# Shaping a minibinder against a Microbacterium DUF3263 protein

The starting design is a helical minibinder of 78 residues that rests its second and fourth helices against the target, a DUF3263 domain-containing protein from Microbacterium. All structures and binding outcomes here are computed estimates, and none has been measured.

Target sequence: MPLSDRDRALLDFEGAWNGHSGAKEEAVRAELALTPARYYQLLGRIVETADAVAYDPVLVHRLRRLHGGQGAASLAPLR

Starting binder sequence: MVDEVYEEVEDKGSSESFEAIQRHLSGNPRLVREVLKRLIRSGKMSKEELRTLLEMARFYGEIDSEEEYRELKREIEN

Backbone model:
């Protein structure tokens, strides 16, 4: 199966919130019933899947750019 | 530099701490690791705040190896 309902909700949530803040942490707990730590763990795994690219390619490519710590030379700039 | 960033964030929540770490130390994973170790060892942040901080640092590419991530995670959970 492609993305679960939960995984899609995580991507949609990330797309609606810019950056990170205390308000986002509160919203993660209230709206998703997750700790912020768990949220980022799940999101990091989801972002690397082909199913996530298929679901929301603009968001996923933006989030993958933020993962620049996989070796600076390996970052592909957006075209 | 580590001392100053640590003192700025030692009593902050995870989001403010991560923003300060990113602002001052982004691209310097060795320094990020050192501040994280000091925060973990200080006992001033809750385990949940430390977990959040570690996962954000990993998600945003501030930790440069899986081995270092696992070491930091073990220190939080000990």
């Amino acid at each position: 199966m492609p993305l679960s309902d939960r995984d899609r909700a995580l991507l949609d949530f990330e797309g609606a919130w810019n950056g990170h803040s205390g308000a986002k942490e509160e919203a993660v707990r209230a709206e998703l019933a997750l700790t912020p730590a768990r949220y980022y763990q799940l999101l990091g795994r989801i972002v690397e899947t082909a199913d996530a690219v298929a679901y929301d390619p603009v968001l996923v490519h933006r989030l993958r750019r933020l993962h620049g710590g996989q070796g600076a030379a390996s970052l592909a700039p957006l075209r | 530099m580590v001392d100053e960033v640590y003192e700025e964030v030692e009593d902050k929540g995870s989001s403010e701490s991560f923003e300060a770490i990113q602002r001052h130390l982004s691209g310097n994973p060795r320094l990020v690791r050192e501040v994280l170790k000091r925060l973990i060892r200080s006992g001033k942040m809750s385990k949940e705040e430390l977990r959040t901080l570690l996962e954000m640092a990993r998600f945003y590419g501030e930790i440069d190896s899986e081995e270092e991530y696992r070491e930091l995670k073990r220190e939080i959970e000990n």

On binder helix 2, Ser14 and Ser15 hydrogen bond to the target's Glu25, and Ser15 also lies against the target loop holding His20 and Ser21. On helix 4, Thr52 meets the target's Pro36, Glu55 meets Ala37 and Gln41, and Met56, Phe59 and Tyr60 gather around the target's Tyr40.

Each trial makes one or more replacements in the reference, the best design so far, and is judged against it.

## Helix 2 and the interface rim

What happens with Glu19→Ser and Lys73→Glu together? Binder Glu19, on helix 2, grazes the target's His20 and Ser21, while Lys73, on helix 5, just reaches the target's Gln41.

The pair is predicted to be neutral, so the starting design remains the reference. Ser19 still brushes His20, and Glu73 has no lasting partner. The lost contacts may be too faint to matter, though opposing effects could also cancel.

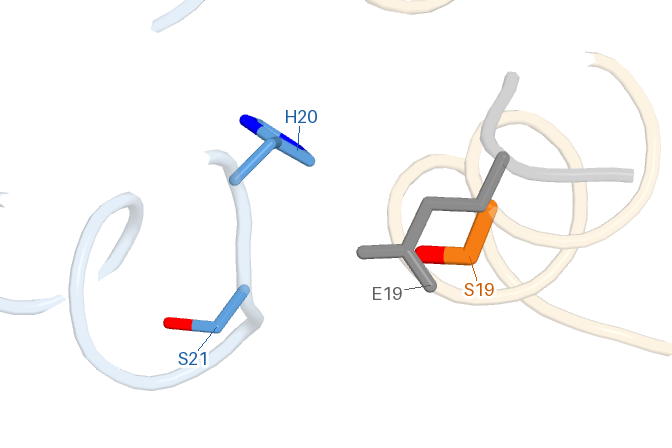
Glu19→Ser beside target His20 and Ser21, with the old side chain in gray, the new one in orange and target residues in blue. In every panel, a dashed line is a polar contact in that particular model; the description keeps to bonds found in a majority of the models.

How does the design respond to Ser14→Pro with Asp64→Thr? Binder Ser14 hydrogen bonds to the target's Glu25, whereas Asp64 sits in a loop without a regular target contact.

The predicted effect is positive, and both replacements enter the reference. Pro14 rests against Glu25 in place of the hydrogen bond, although binder Glu16 now comes near that same negative side chain. Proline's rigid ring is often well suited to the start of a helix and may steady this one, but its share cannot be separated from that of Thr64.

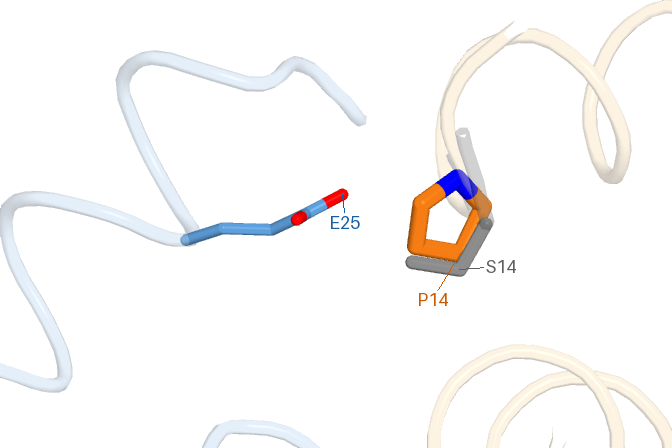
Ser14→Pro beside target Glu25.

## The target's hydrophobic patch

What does Phe59→Met do? The aromatic ring on binder helix 4 touches the target's Tyr40, Leu43, Gly44, Val47, Leu63 and His67, and the residue's backbone hydrogen bonds to His67.

This replacement is predicted to boost binding and is carried forward. Met59 keeps Leu43, Leu63 and His67, along with the backbone bond. Farther along the helix, binder Thr52 gains contact with the target's Ala37 and Tyr40 and a hydrogen bond to the Ala37 backbone. A slimmer, flexible hydrophobic chain probably lets the whole helix settle better, even though it touches less of the target itself.

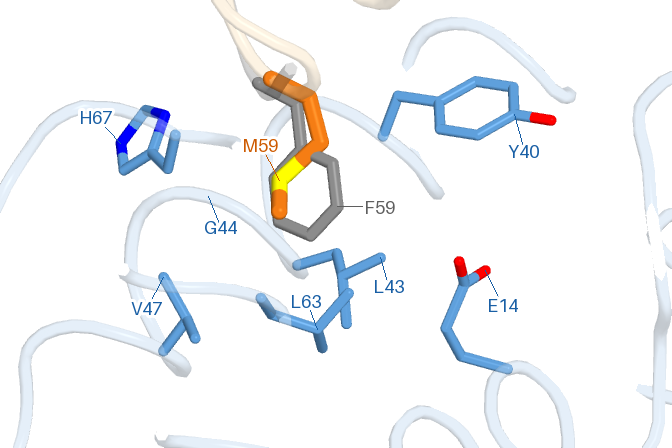
Phe59→Met among target Glu14, Tyr40, Leu43, Gly44, Val47, Leu63 and His67.

## In and after helix 2

Does Ser26→Gly make a difference? This serine lies in a binder loop and has no persistent contact with the target.

The change is predicted to be neutral and is not kept. Gly26 is also out of contact, so any added loop flexibility seems unimportant. Binder Met59 picks up the target's Val47 without evident benefit.

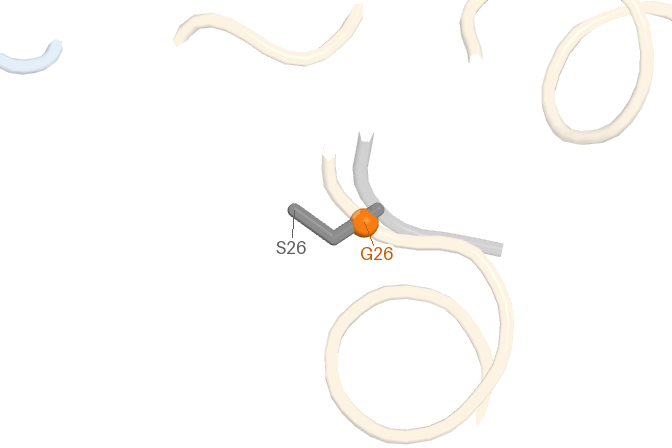
Ser26→Gly, with no target residue near enough to draw.

And what of Ser17→Ala, within binder helix 2, where the serine likewise has no settled partner on the target?

It is predicted to be harmless but brings no gain, and the reference stands. Ala17 stays out of the interface, and Met59 again reaches the target's Val47. Alanine generally favors helices, but that preference apparently adds little here.

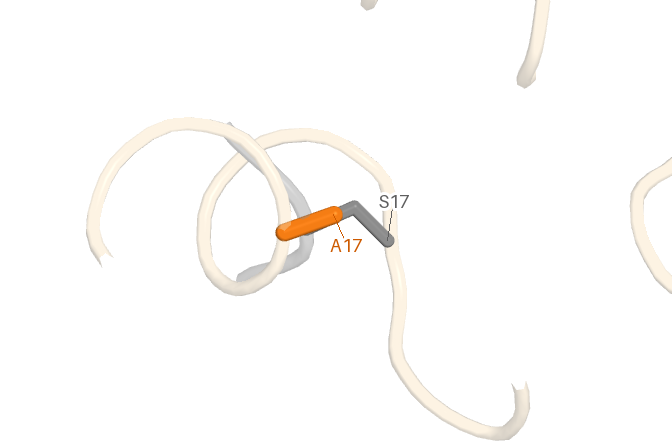
Ser17→Ala, with no target residue within drawing range.

## Helix 4 and its surroundings

What follows from combining Glu55→Gln with Tyr60→Ala? Binder Glu55 lies against the target's Ala37, Tyr40 and Gln41. Tyr60 hydrogen bonds to the target's Glu14 and nestles among His20, Tyr40 and Leu66.

The predicted effect is strongly negative, and the pair is dropped. The binder adopts a different pose, in which Gln55 hydrogen bonds to the target's Glu48 and Gly44 backbone, and Ala60 touches only Tyr40. Losing tyrosine's ring and hydroxyl plausibly removes an anchor, although this trial does not isolate either replacement.

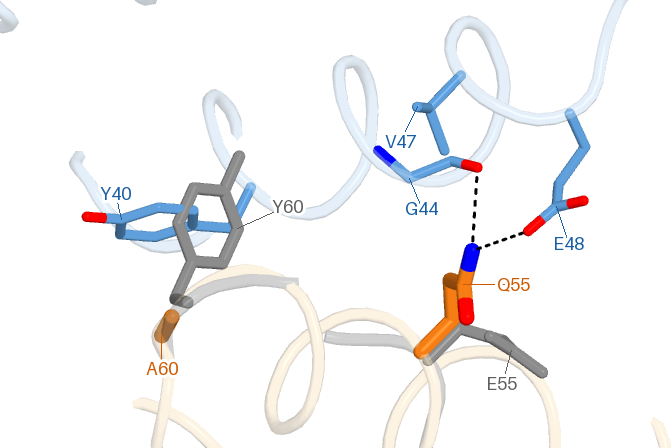
Tyr60→Ala and Glu55→Gln near target Tyr40, Gly44, Val47 and Glu48, with the old binder laid onto the new pose.

How does Glu62→Leu fare? The glutamate sits in the binder loop after helix 4 and does not consistently reach the target.

The variant performs about as well as the reference in silico and is set aside. Leu62 finds no partner either, which suggests that trading charge for a hydrophobic group does little when there is no surface to cover.

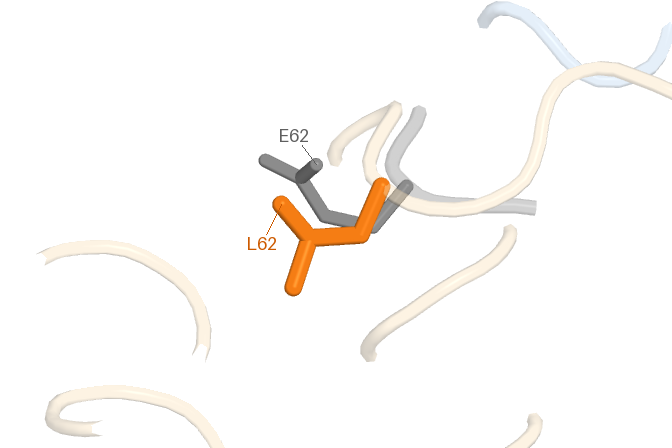
Glu62→Leu, with no target residue close enough to show.

What if Glu55→Ala trims the binder side chain that lies across the target's Ala37, Tyr40 and Gln41?

The replacement is predicted to be beneficial and joins the reference. Ala55 touches only Ala37, and binder Glu48 loosens its contact with the target's Thr35. The gain therefore does not come from added contacts. Alanine may spare the cost of partly burying a charge among uncharged neighbors, while also supporting the helix.

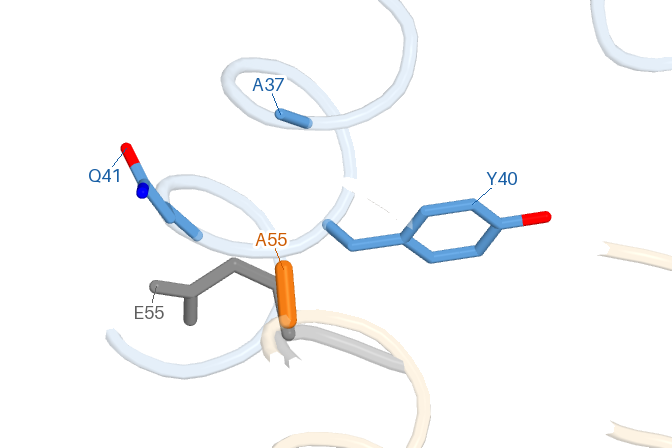
Glu55→Ala beside target Ala37, Tyr40 and Gln41.

What comes of making Arg51→Met, Ala55→Ser and Met56→Lys at once? Binder Arg51 skims the target's Ala37, Ala55 rests on it, and Met56 lies against the target's His20 and Tyr40.

The variant underperforms by a wide margin in silico and is discarded. Met51 remains marginal, Ser55 hydrogen bonds to the target's Gln41, and Lys56 bonds to the His20 backbone and forms a salt bridge with the target's Glu25. Meanwhile, binder Pro14 loses Glu25, and Ser15 loses its His20 contact and trades a bond to the target's Ser21 for one to Gly22. Lysine may compete with helix 2 for this site and pay heavily for shedding water, but any of the three replacements could contribute.

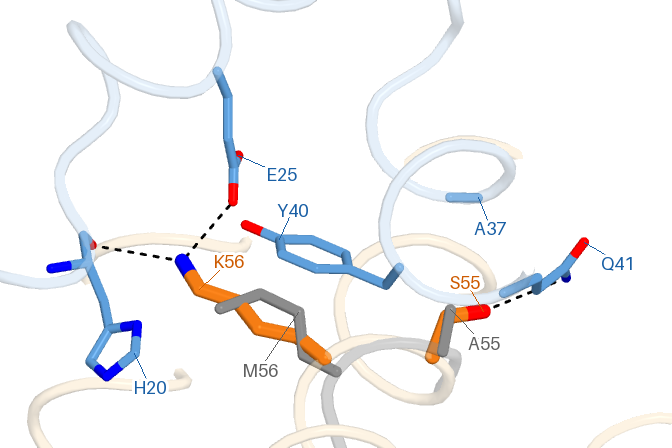
Met56→Lys and Ala55→Ser among target His20, Glu25, Ala37, Tyr40 and Gln41.

What is the effect of Glu48→Leu, early in binder helix 4? This glutamate makes only glancing contact with the target's Arg29, Thr35 and Ala37.

It is predicted to be highly deleterious and is not adopted. The variant cannot be placed on the target with confidence. Such light contacts do not explain the loss, though attraction to the positive Arg29, or the stabilizing effect of a negative charge near a helix's start, might.

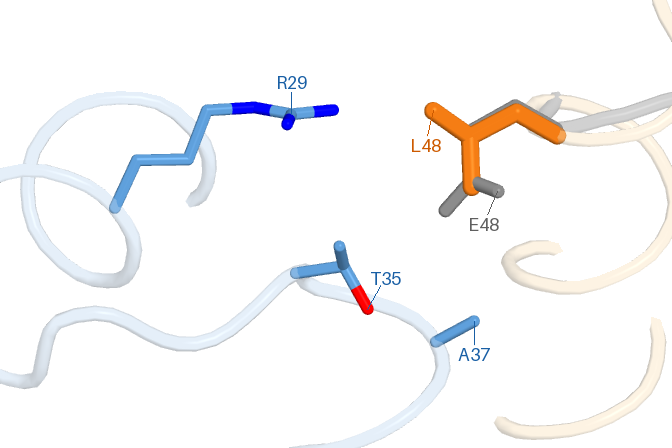
Glu48→Leu near target Arg29, Thr35 and Ala37, with the variant laid onto the earlier design's pose.

## Helix 5, the loops and both ends of helix 4

Where does Lys73→Ile lead, given that this lysine on binder helix 5 only brushes the target's Gln41?

The replacement is predicted to diminish binding, so the reference is unchanged. Ile73 has no stable target contact, but neither does Glu73 in the earlier neutral pair, so the contacts leave the result unexplained. Isoleucine's branching close to the backbone may suit this helix poorly.

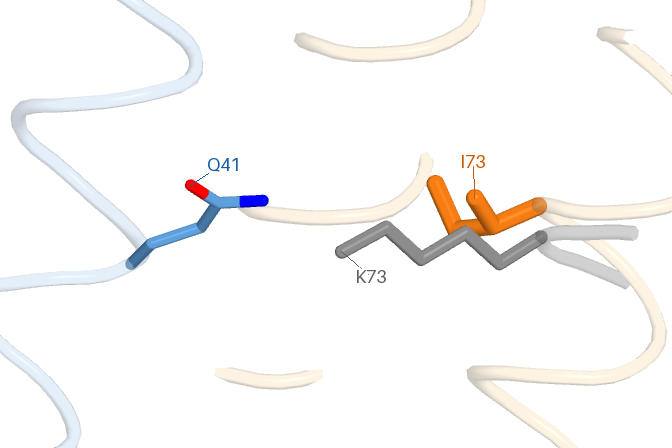
Lys73→Ile near target Gln41.

What about Arg58→Thr? Binder Arg58 hydrogen bonds to the target's His67 through its backbone.

The change is predicted to be very harmful and is left behind. The binder takes another pose, with Thr58 against the target's Ala37 and Tyr40. Even a backbone bond depends on local helix shape, which threonine, a weaker helix former than arginine, might disturb.

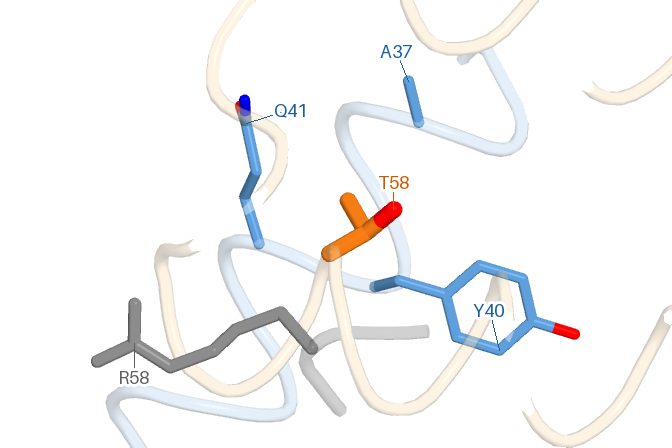
Arg58→Thr with target Ala37, Tyr40 and Gln41.

How do Arg58→Met and Tyr60→Phe behave together? Binder Arg58 has that backbone bond to the target's His67, while Tyr60 bonds to the target's Glu14 and contacts His20, Tyr40 and Leu66.

Their predicted effect is sharply negative, and neither is retained. No reliable pose emerges, so there are no new contacts to read. Phenylalanine lacks the hydroxyl that reaches Glu14, and methionine lacks arginine's charge. Either loss could matter.

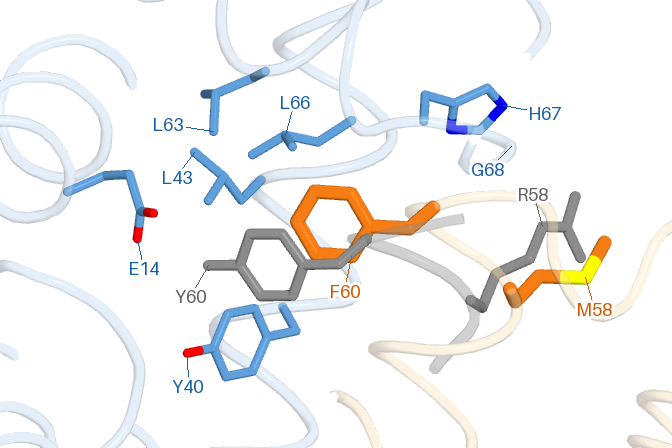
Tyr60→Phe and Arg58→Met with target Glu14, Tyr40, Leu43, Leu63, Leu66, His67 and Gly68.

What results from Asn28→Arg, Glu62→Leu and Lys73→Tyr in combination? Binder loop residues Asn28 and Glu62 have no regular target partners, and Lys73 grazes the target's Gln41.

The combination outperforms the reference in silico and takes its place. None of the new side chains holds a target contact, but binder Arg58 gains a further hydrogen bond to the target's His67. The benefit is presumably indirect and cannot be assigned to one replacement, although Leu62 alone is predicted to be neutral in an earlier reference.

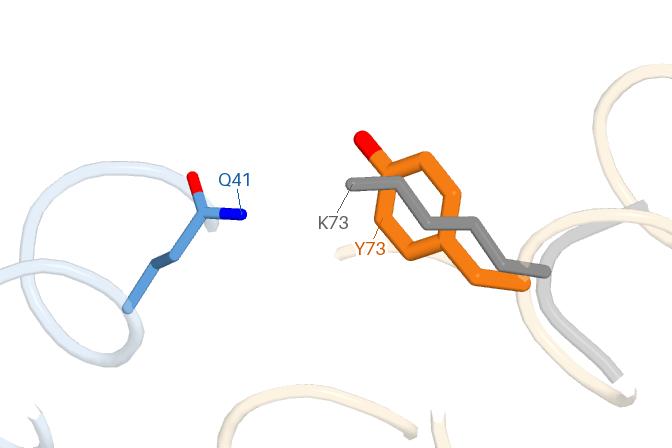
Lys73→Tyr near target Gln41.

What does Tyr60→Phe do by itself? The binder tyrosine's ring sits among the target's His20, Tyr40 and Leu66, with its hydroxyl bonded to Glu14.

It is predicted to diminish binding greatly, and tyrosine stays. The variant has no dependable placement on the target. Since only the hydroxyl is removed, the bond to Glu14 probably helps fix the binder's orientation. Its loss could also account for both earlier setbacks involving position 60.

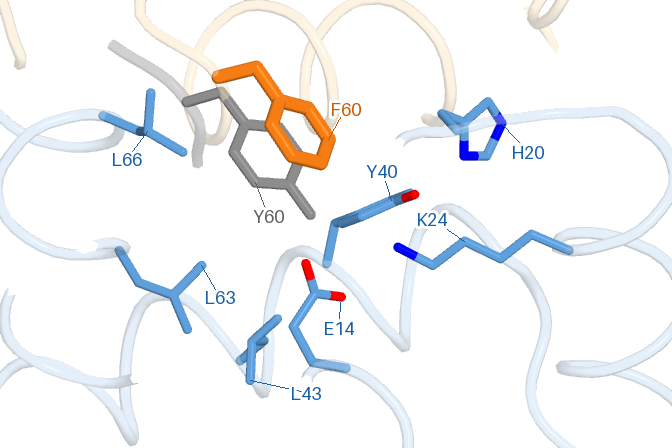
Tyr60→Phe among target Glu14, His20, Lys24, Tyr40, Leu43, Leu63 and Leu66.

How does Glu48→His turn out? In the current reference, this binder glutamate lightly touches the target's Thr35 and Ala37.

The variant underperforms severely in silico and is rejected, again with an uncertain pose. Polar histidine and hydrophobic leucine both fail to stand in for glutamate, which points toward a role for the negative charge, though the contacts do not establish it.

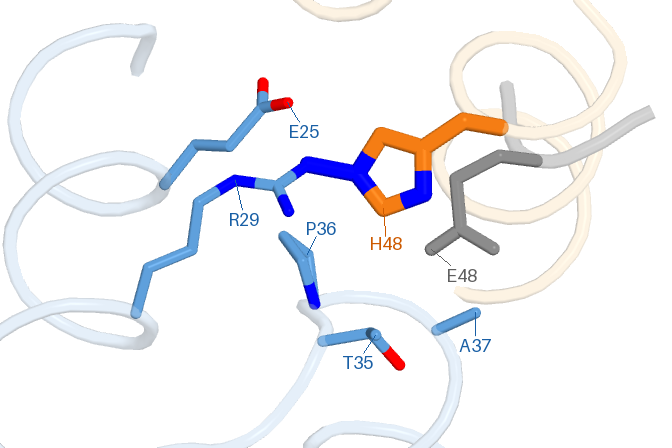
Glu48→His near target Glu25, Arg29, Thr35, Pro36 and Ala37.

## The whole interface

The best design carries Ser14→Pro, Asn28→Arg, Glu55→Ala, Phe59→Met, Glu62→Leu, Asp64→Thr and Lys73→Tyr, and it far outperforms the starting design in silico, with a confidently predicted interface.

Final binder sequence: MVDEVYEEVEDKGPSESFEAIQRHLSGRPRLVREVLKRLIRSGKMSKEELRTLLAMARMYGLITSEEEYRELYREIEN

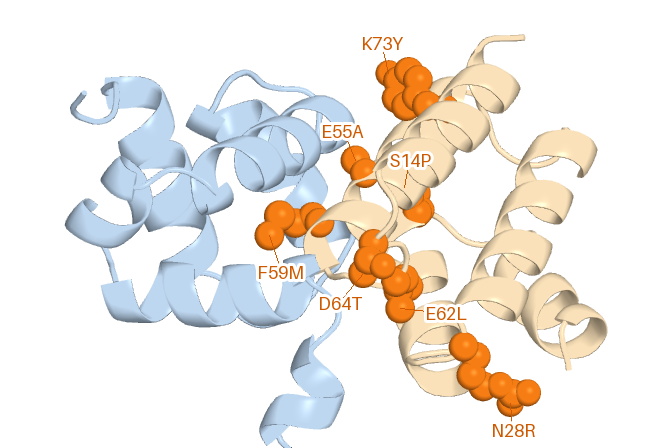
The final complex, with the target in pale blue, the binder in pale orange and side chains that differ from the start as orange spheres.

The predictions favor an interface carried by binder helix 4. Position 60 calls for tyrosine, with a ring for the target's His20, Tyr40 and Leu66 and a hydroxyl for Glu14. Flexible methionine is preferred to phenylalanine at 59, facing the target's Leu43, Val47 and Leu63, and small alanine to glutamate at 55, facing Ala37. Binder Thr52 and Met56 lie against the target's Tyr40, while Arg58 holds His67. On helix 2, Pro14, Ser15, Phe18 and Glu19 form a second contact patch on the target's His20, Ser21 and Glu25.

The predictions also favor keeping binder Glu48, however slight its contacts look. They argue against removing the Tyr60 hydroxyl, against threonine at 58 or isoleucine at 73, and against the combination of Met51, Ser55 and Lys56, whose new polar bonds come with a disturbed fit of helix 2.